# Shaping a nanobody against a chromate reductase

The target is a chromate reductase from Burkholderiales, possibly a single domain of the full protein. The site takes in a helix near the start of the chain, the loop that follows it, the N-terminus and the C-terminal helix. The binder is a 121-residue nanobody with three binding loops, CDR1, CDR2 and CDR3.

Target sequence: MIILILAASAQRQSVNKRLAHSIELLLRARGFADIERPDFKSFTMPMYDGDLEMENGVPAAARDLADHVQKADAVIICTPEYNGSIPGSLKNALDWVSRLSPHPLIGKPVLMTGASPGVLGSIRSLWHSRVPFEALGAFVFPEMFGLGLATNAFDTDGQLKDPKRQQQLAQLCEKFLALAVRAKASV

Starting nanobody: QVQLVETGGGLVQPGGSLRLSCAASGFLFLVYSMGWARQVPGKGLEWVSYIYPFGETKYQDSVKGRFTISRDNAKSTVYLQMNSLKPEDTAVYYCATVSILTSGEPKFESWGQGTQVTVSS

Modelled complex:
């Protein structure tokens, strides 16, 4: 079983990359060894434009991201909140990936998570992100996880300092994994 | 709350076989690694075998080729088939949930009550 964890940030010191690492640790502790966590910066692509698609086709970076999604049995997103919503770079990646036929998000289990330095924990970005993922046919898990005040939320081992938040994250990941395991077994 | 109930222990002659069962409830068994450990008389507790959610298995060297761990996710049950039993396999056998440490070593966390296995002529 292959799990893709994607922190939708190009910044090296992103709190969402730290959250993605914490999630990876939780999954590995359960014995899920096939985890991919590529750097989102490696999926640099131009703004979607139908003329660019007609002239040049789908960019190699978008095809690479689509390959990661296709191979994965489940996807976990860790997204920042920019201007009360989804990062433009994440939306743009979805716009390009959707041009593939078939594209890899159809029927894909997706868990939305996010972290922010402020108190909101990317909650508006999480709600807004459901729309493009669901419109593309992903099975977006109903529960989500938002980590507010995230700058100082991680211990030296990469786990969450607050044991209640750590337990909440672990329980959410277990529920999502149970869904993904059942979905894989039924095909 | 995690509940684990072991069955299938007993008295068996050297070279014999036993199959241990562990019925699990109260947690999402499907996504847990599971394992067996044993308490040998006069010695400490030692891990025997563990199995990942998708069926990859690990064994202590002393039981490789003789013991087989398996799981039935539909029944939330873990098994230990023990063949070619030796007197040194005499122990209380415990089922447990397993976490995999970053070192790669297993940590046995929630335990059953245990079942006695006695290998004697």
């Amino acid at each position: 079983m292959i799990i893709l964890i994607l922190a939708a940030s190009a910044q090296r010191q992103s709190v969402n990359k730290r959250l993605a690492h914490s999630i990876e640790l939780l999954l590995r502790a359960r014995g899920f060894a096939d985890i991919e966590r590529p750097d989102f910066k490696s999926f640099t692509m131009p703004m979607y434009d139908g003329d660019l698609e007609m002239e040049n086709g789908v960019p190699a970076a978008a095809r690479d991201l689509a390959d990661h999604v296709q191979k994965a049995d489940a996807v976990i997103i860790c997204t920042p909140e920019y201007n009360g919503s989804i990062p433009g770079s994440l939306k743009n990646a979805l716009d390009w990936v959707s041009r593939l036929s078939p594209h890899p998000l159809i029927g894909k289990p997706v868990l939305m998570t996010g972290a922010s330095p402020g108190v909101l924990g990317s909650i508006r970005s999480l709600w807004h992100s459901r729309v493009p993922f669901e419109a593309l046919g992903a099975f977006v898990f109903p529960e989500m996880f938002g980590l507010g005040l995230a700058t100082n939320a991680f211990d030296t081992d990469g786990q969450l300092k607050d044991p209640k938040r750590q337990q909440q994250l672990a329980q959410l990941c277990e529920k999502f994994l149970a869904l993904a395991v059942r979905a894989k077994a039924s095909v | 709350q995690v509940q684990l109930v072991e069955t299938g222990g007993g008295l068996v002659q050297p070279g014999g076989s036993l199959r241990l069962s562990c019925a699990a409830s109260g947690f999402l068994f499907l996504v847990y690694s599971m394992g067996w450990a044993r308490q040998v008389p006069g010695k400490g507790l030692e891990w025997v075998s563990y199995i990942y959610p998708f069926g990859e298995t690990k064994y202590q060297d002393s039981v490789k080729g003789r013991f087989t761990i398996s799981r039935d996710n539909a029944k939330s049950t873990v098994y230990l088939q023990m063949n070619s039993l030796k007197p040194e396999d005499t122990a209380v056998y415990y089922c447990a949930t397993v976490s995999i440490l970053t070192s790669g070593e297993p940590k046995f966390e929630s335990w059953g009550q245990g079942t006695q296995v006695t290998v004697s002529s």

Every structure and binding change here comes from computer prediction, and none is measured. Residues are numbered sequentially along each chain, without antibody numbering. Each mutant is compared with the parent sequence, meaning the best design so far, and all replacements are in the binder.

## CDR1 and CDR2 at the target's loop and C-terminal helix

What is the net effect on binding when the parent sequence receives L30K and V31Y? A large predicted loss. In the parent, binder Leu30 rests on target Val181 and Arg182, while binder Val31 nestles among target Phe32, Glu174, Leu177 and Ala178. The mutant has no reliable pose. Lysine brings charge to a partly greasy surface, and tyrosine may be too big for valine's niche, but either could be responsible.

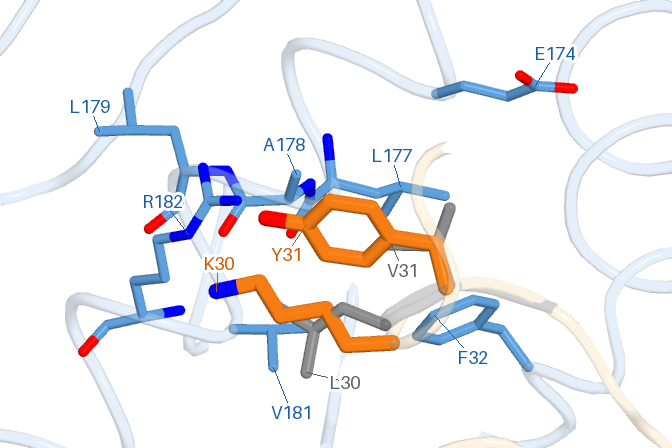
L30K and V31Y are laid onto the parent's pose near target Phe32, Glu174, Ala178 and Val181, with old side chains gray, new ones orange and target residues blue. The close-ups each come from a single predicted structure, whose polar contacts are dashed; the text counts only contacts that most of the models share.

Is Y52D likely to hurt the interaction? No, it is predicted to help greatly, and this mutant becomes the parent. Binder Tyr52 lies against target Gly31, which the shorter aspartate only grazes, so the local contact does not explain the gain.

Other contacts rearrange. Binder Ser33 trades its earlier hydrogen bond to target Arg30 for one between their backbones, and adds another to the backbone of target Gly31. Binder Leu30 reaches target Ala178, while binder Leu28 and Tyr32 stop packing against target Lys175 and Glu174, respectively. Removing the tyrosine may let the binder settle differently along the target's loop.

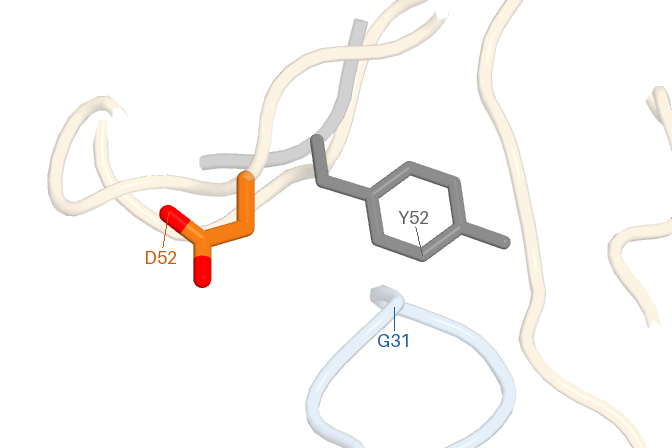
Y52D is shown beside target Gly31.

What is the verdict on F54Y with T102Y? Unfavorable, with much weaker predicted binding. Binder Phe54 touches target Met1, Phe32, Val181 and Lys184, but tyrosine keeps only Lys184. Its hydroxyl may be unwelcome in this largely nonpolar patch. Binder Thr102 just brushes target Arg28, whereas Tyr102 lies against target Glu24, Leu25 and Arg28 and hydrogen-bonds to His21. Even with those added contacts, the pair is not kept.

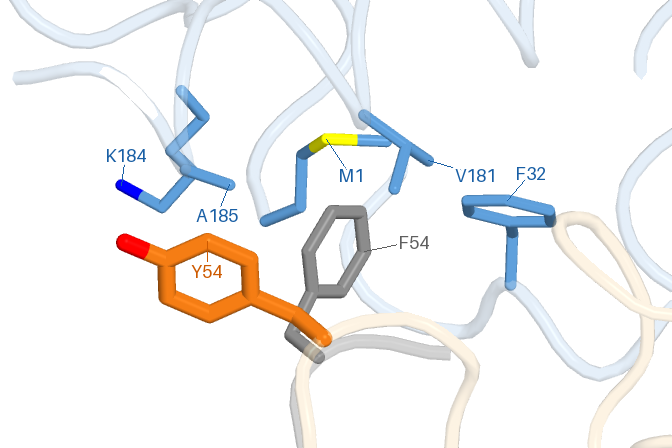
F54Y is shown with target Met1, Phe32, Val181, Lys184 and Ala185.

## CDR3 and CDR2 around target Arg28 to Ala33

If we introduce S99A and E109Q, should we expect the binder to improve? Yes, improvement is expected, and both are carried forward. Binder Ala99 sits against target Ala29, as the serine does. Binder Glu109 has no lasting contact, but Gln109 hydrogen-bonds to the backbone of target Ala29. An amide can donate a hydrogen bond to a backbone carbonyl, which a charged carboxylate cannot. That is a plausible source of the gain, though the alanine may contribute too.

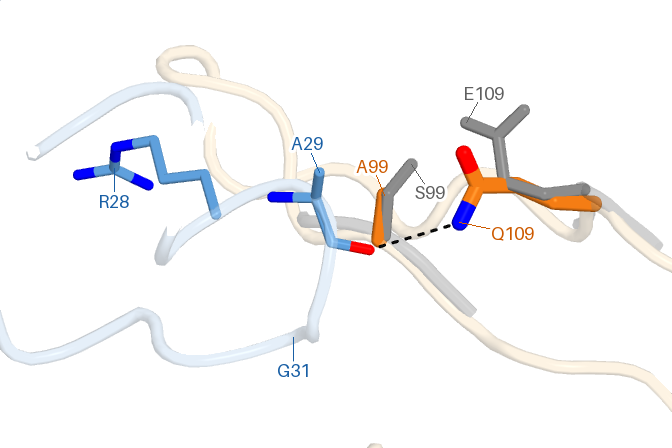
S99A and E109Q are shown with target Arg28, Ala29 and Gly31.

Do A99L and L101I tend to improve or spoil binding? They are predicted to spoil it badly. In the parent, binder Ala99 meets target Ala29, and the backbone of binder Leu101 hydrogen-bonds to target Arg28. The mutant cannot be placed on the target with confidence. Leucine may crowd position 99, or isoleucine, which branches close to the backbone, may disturb the loop's shape.

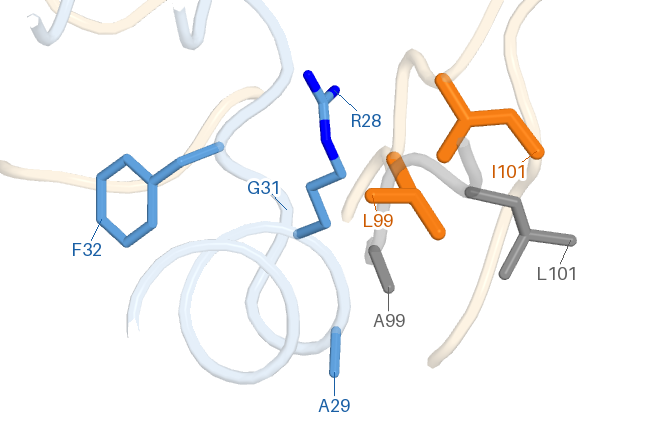
A99L and L101I are shown near target Arg28, Ala29, Gly31 and Phe32.

Are E56W and L101V good or bad for binding? Very bad, by the prediction, so the parent stands. Binder Glu56 has no steady partner to lose, while binder Leu101 supplies the backbone bond to target Arg28. Again no trustworthy pose emerges. Valine branches as isoleucine does, which hints that position 101 dislikes that shape, but the bulky tryptophan could also be the cause.

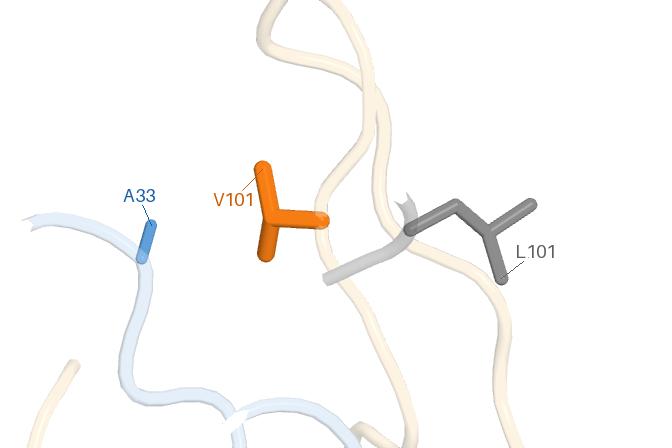
L101V is laid onto the parent's pose, with target Ala33 drawn.

What net effect do D52F and T102K have? A net gain in predicted binding, giving a new parent. Binder Asp52 makes no stable contact by now, whereas phenylalanine lies against target Gly31 and Ala33, whose small size leaves room for a flat ring. The earlier gain from removing tyrosine therefore does not rule out an aromatic residue here. Binder Lys102 keeps threonine's contact with target Arg28 but brings its positive charge near target Arg37. The ring looks the likelier contributor, although neither replacement is tested alone.

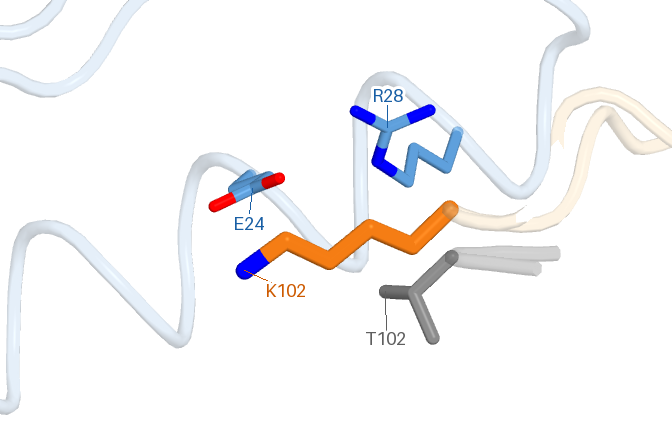
T102K is shown with target Glu24 and Arg28.

Is the pairing of F54L and I100T likely to hurt? Yes, predicted binding weakens, and the parent is retained. Binder Phe54 now touches only target Met1, and leucine adds Val181, Lys184 and Ala185. Binder Thr100 preserves isoleucine's backbone bond with target Arg28 and its contacts with Gly31 and Ala33, adding a hydrogen bond to the Gly31 backbone. These extra contacts do not explain a loss. One possibility is that position 100 prefers a nonpolar side chain.

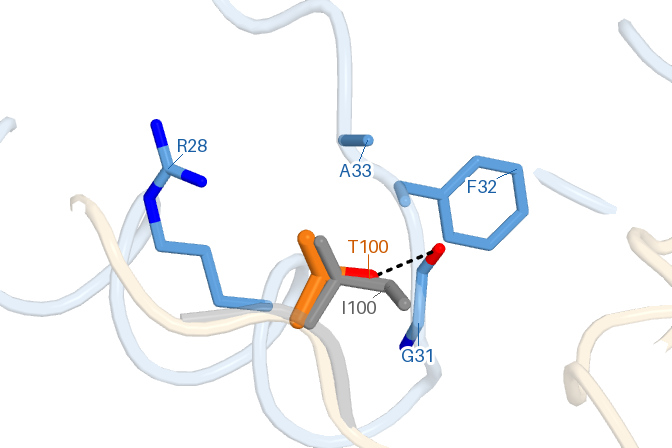
I100T is shown with target Arg28, Gly31, Phe32 and Ala33.

What is the verdict on P53F with K102E? Strongly unfavorable in the prediction. Binder Pro53 touches target Phe32, and phenylalanine extends this to Met1 and Val181. Binder Tyr32 regains packing against target Glu174, but binder Phe52 loses target Ala33. Binder Glu102 still meets target Arg28, and exchanges a like-charge neighbor at target Arg37 for another at Glu24. Reversing the charge may simply move the repulsion, and losing proline may loosen CDR2.

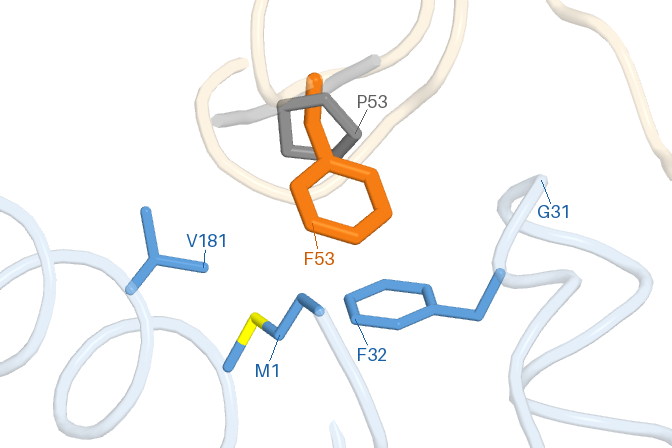
P53F is shown with target Met1, Gly31, Phe32 and Val181.

## CDR1 and its neighbors near target Arg30 and Glu174

If we introduce Y32H, should we expect improvement? No meaningful change is expected, and tyrosine stays. Binder Tyr32 leans on target Arg30 and hydrogen-bonds to target Glu174. Histidine keeps the Arg30 contact but loses the bond. This suggests that the bond is dispensable and that a smaller ring can do the job.

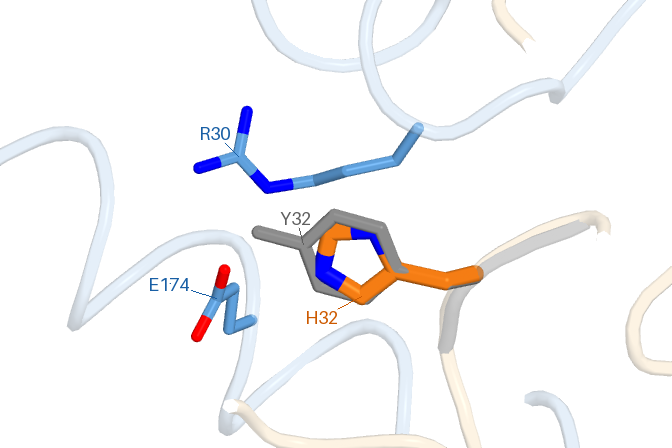
Y32H is shown with target Arg30 and Glu174.

Do L28V and Y32W tend to improve or spoil binding? They are predicted to spoil it, so neither is kept. Binder Val28 touches target Glu174 as leucine does, and binder Trp32 keeps both the Arg30 contact and the Glu174 hydrogen bond. The visible loss lies in CDR3, where binder Leu101 no longer bonds to target Arg28. A slight shift of the binder could do this, but the local contacts offer no explanation.

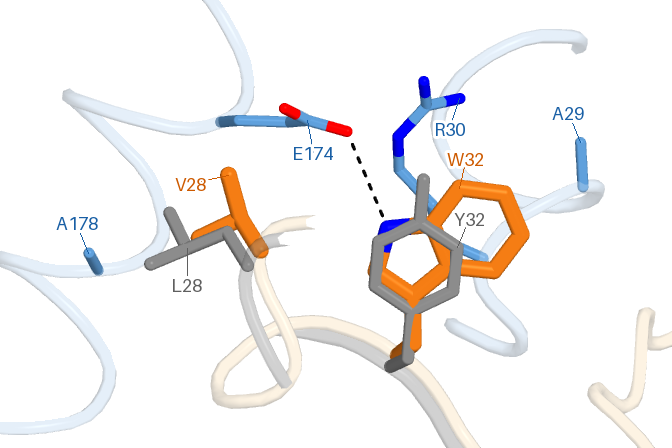
L28V and Y32W are shown with target Ala29, Arg30, Glu174 and Ala178.

Are L28I and A99T good or bad for binding? Very bad, according to the prediction, and both are dropped. Binder Ile28 hardly reaches target Glu174, where leucine makes firm contact. Binder Thr99 still touches target Ala29 and gains a hydrogen bond to its backbone, but binder Gln109 loses its own bond there. The threonine may be displacing the glutamine, so the new bond comes at a price.

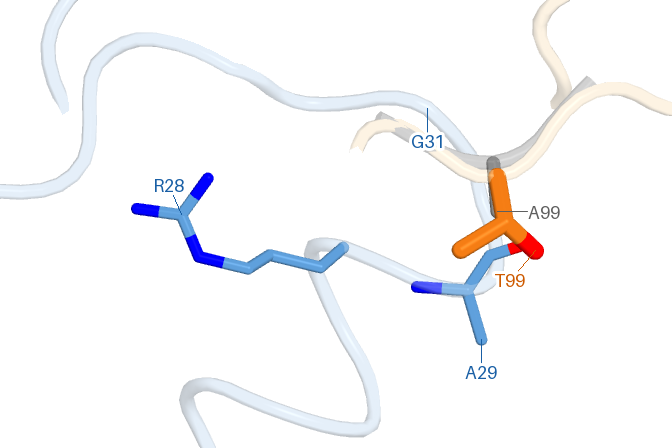
A99T is shown with target Arg28, Ala29 and Gly31.

What is the net effect of L30P with Y32A? A large loss in modelled binding. In the parent, binder Leu30 covers target Ala178, Val181 and Arg182, while binder Tyr32 engages target Arg30 and Glu174. The mutant yields no dependable pose. Proline constrains the backbone and alanine removes the ring, so CDR1 may lose both its shape and much of its contact surface.

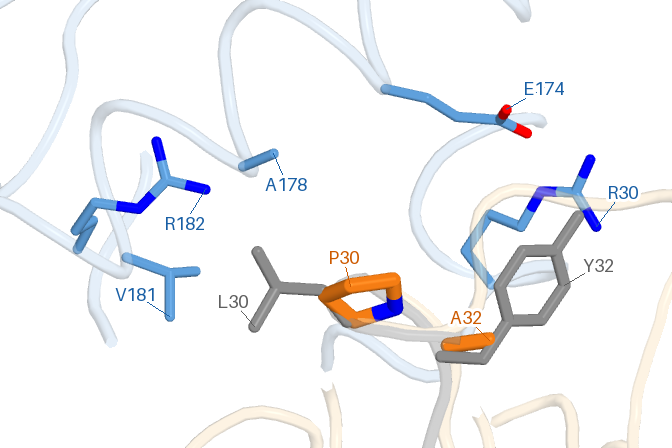
L30P and Y32A are shown near target Arg30, Glu174, Ala178, Val181 and Arg182.

## All three loops across the site

Are F52L and A99Q likely to hurt the interaction? Yes, severely, in the prediction. Binder Leu52 only skims target Gly31 and Ala33, on which phenylalanine rests. Binder Gln99 reaches target Arg28 as well as Ala29, but binder Leu101 loses its backbone bond to Arg28, and binder Glu56 comes near the like charge of target Asp34. Every residue larger than serine tried at position 99 accompanies a steep decline. Space there is probably tight, though each comes with a second replacement.

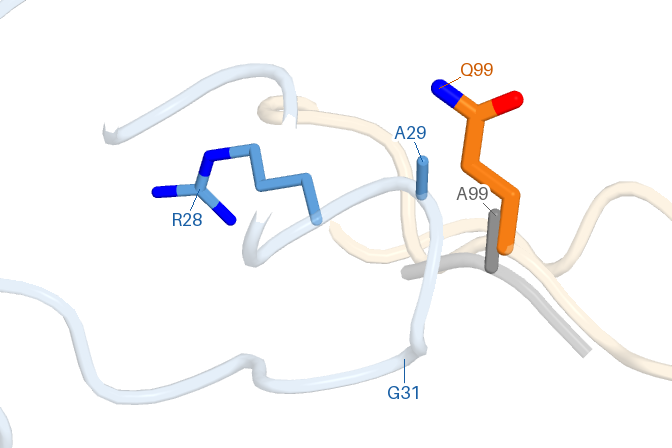
A99Q is shown with target Arg28, Ala29 and Gly31.

What is the verdict on L30K alone? Unfavorable, with weaker predicted binding. Binder Leu30 packs against target Ala178, Val181 and Arg182, while lysine retains only a glancing contact with Ala178. A charged side chain seems a poor cover for this nonpolar stretch, especially beside a positive arginine. The loss is milder than with L30K and V31Y together, which suggests the tyrosine adds harm of its own, although the parents differ.

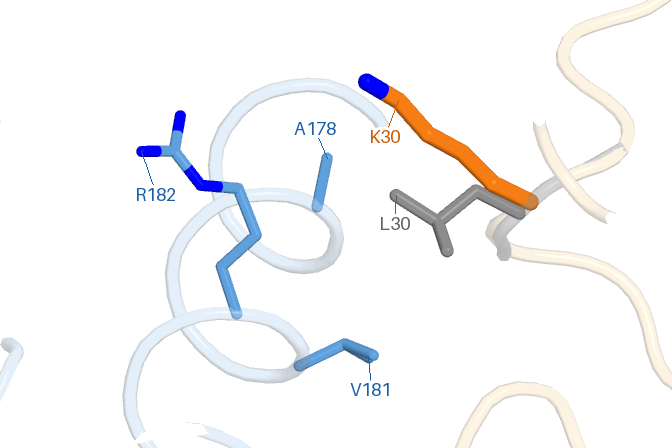
L30K is shown with target Ala178, Val181 and Arg182.

If we introduce V31R and Y32L, should we expect improvement? No, a steep decline is expected, and the parent stands. Binder Val31 fills the niche formed by target Phe32, Glu174, Leu177 and Ala178, and binder Tyr32 meets target Arg30 and Glu174. The mutant's position on the target is uncertain. Arginine could in principle pair with Glu174, but it is probably too long and polar for the niche. Losing the ring at position 32 may also matter.

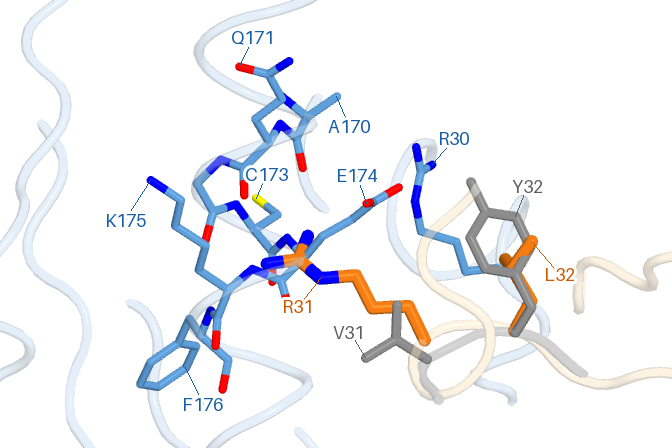
V31R and Y32L are laid onto the parent's pose, with target Arg30 and the stretch from Ala170 to Phe176.

Do F54M and I100M tend to improve or spoil binding? They are predicted to improve it, and both are kept. Binder Met54 extends phenylalanine's contact with target Met1 to Val181, Lys184 and Ala185. Binder Met100 keeps isoleucine's contacts with target Gly31 and Ala33 and its backbone bond with Arg28. It also gains a further hydrogen bond to Arg28 through its own backbone, as binder Leu101 loses one.

Leucine at position 54 reaches the same target residues in a mutant predicted to bind less well, so that reach alone cannot explain the gain. Methionine's flexible, unbranched chain may fit better at either position or both.

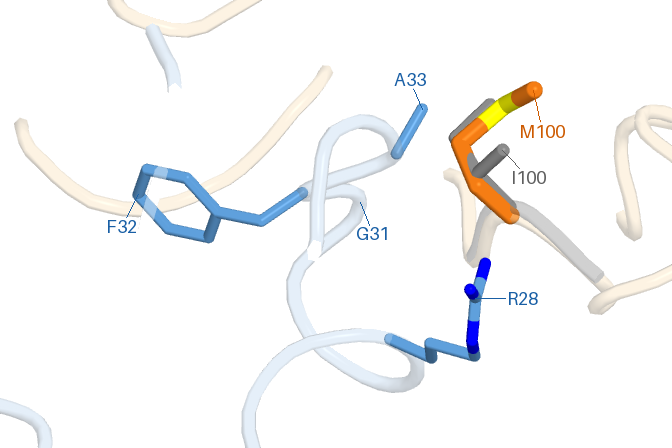
I100M is shown with target Arg28, Gly31, Phe32 and Ala33.

## The whole interface

This last mutant is the best design overall, with a confidently modelled interface and much stronger predicted binding than the start. It differs from the starting nanobody by Y52F, F54M, S99A, I100M, T102K and E109Q.

Final nanobody: QVQLVETGGGLVQPGGSLRLSCAASGFLFLVYSMGWARQVPGKGLEWVSYIFPMGETKYQDSVKGRFTISRDNAKSTVYLQMNSLKPEDTAVYYCATVAMLKSGEPKFQSWGQGTQVTVSS

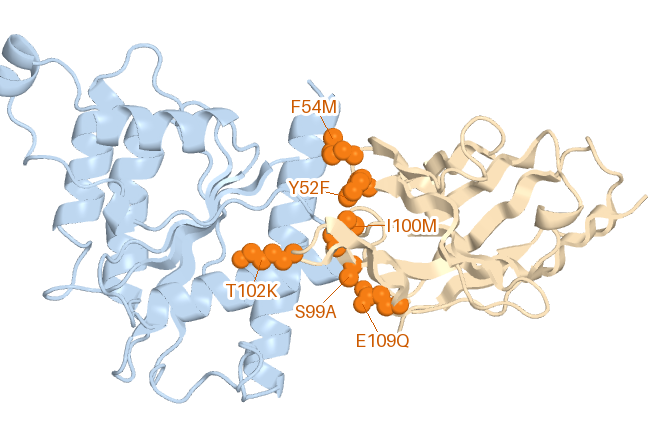
The final complex is shown with the target pale blue, the binder pale orange and the side chains that differ from the start as orange spheres.

The predictions favor a binder that follows the target's backbone from Arg28 to Gly31. Binder Ser33, Val98 and Met100 make backbone-to-backbone hydrogen bonds there, and the amide of binder Gln109 bonds to target Ala29. Around them, the favored choices are a small residue at binder position 99, a flexible nonpolar one at 100, leucine at 101 and phenylalanine at 52, against target Ala33.

Toward the C-terminal helix, they favor nonpolar side chains of matching size: binder Leu28 at target Glu174, Leu30 across Ala178 to Arg182, compact Val31 and Pro53 beside Phe32, and Met54 between Met1 and Ala185. Binder position 32 appears to need a ring against target Arg30, with tyrosine and histidine about equal.

They disfavor lysine at binder position 30. With less certainty, since these replacements come in pairs, they also disfavor bulk at 31 or 99, branching near the backbone at 28 or 101, and a hydroxyl at 54 or 100. Extra contacts alone do not ensure better predicted binding, particularly when established ones are lost in exchange.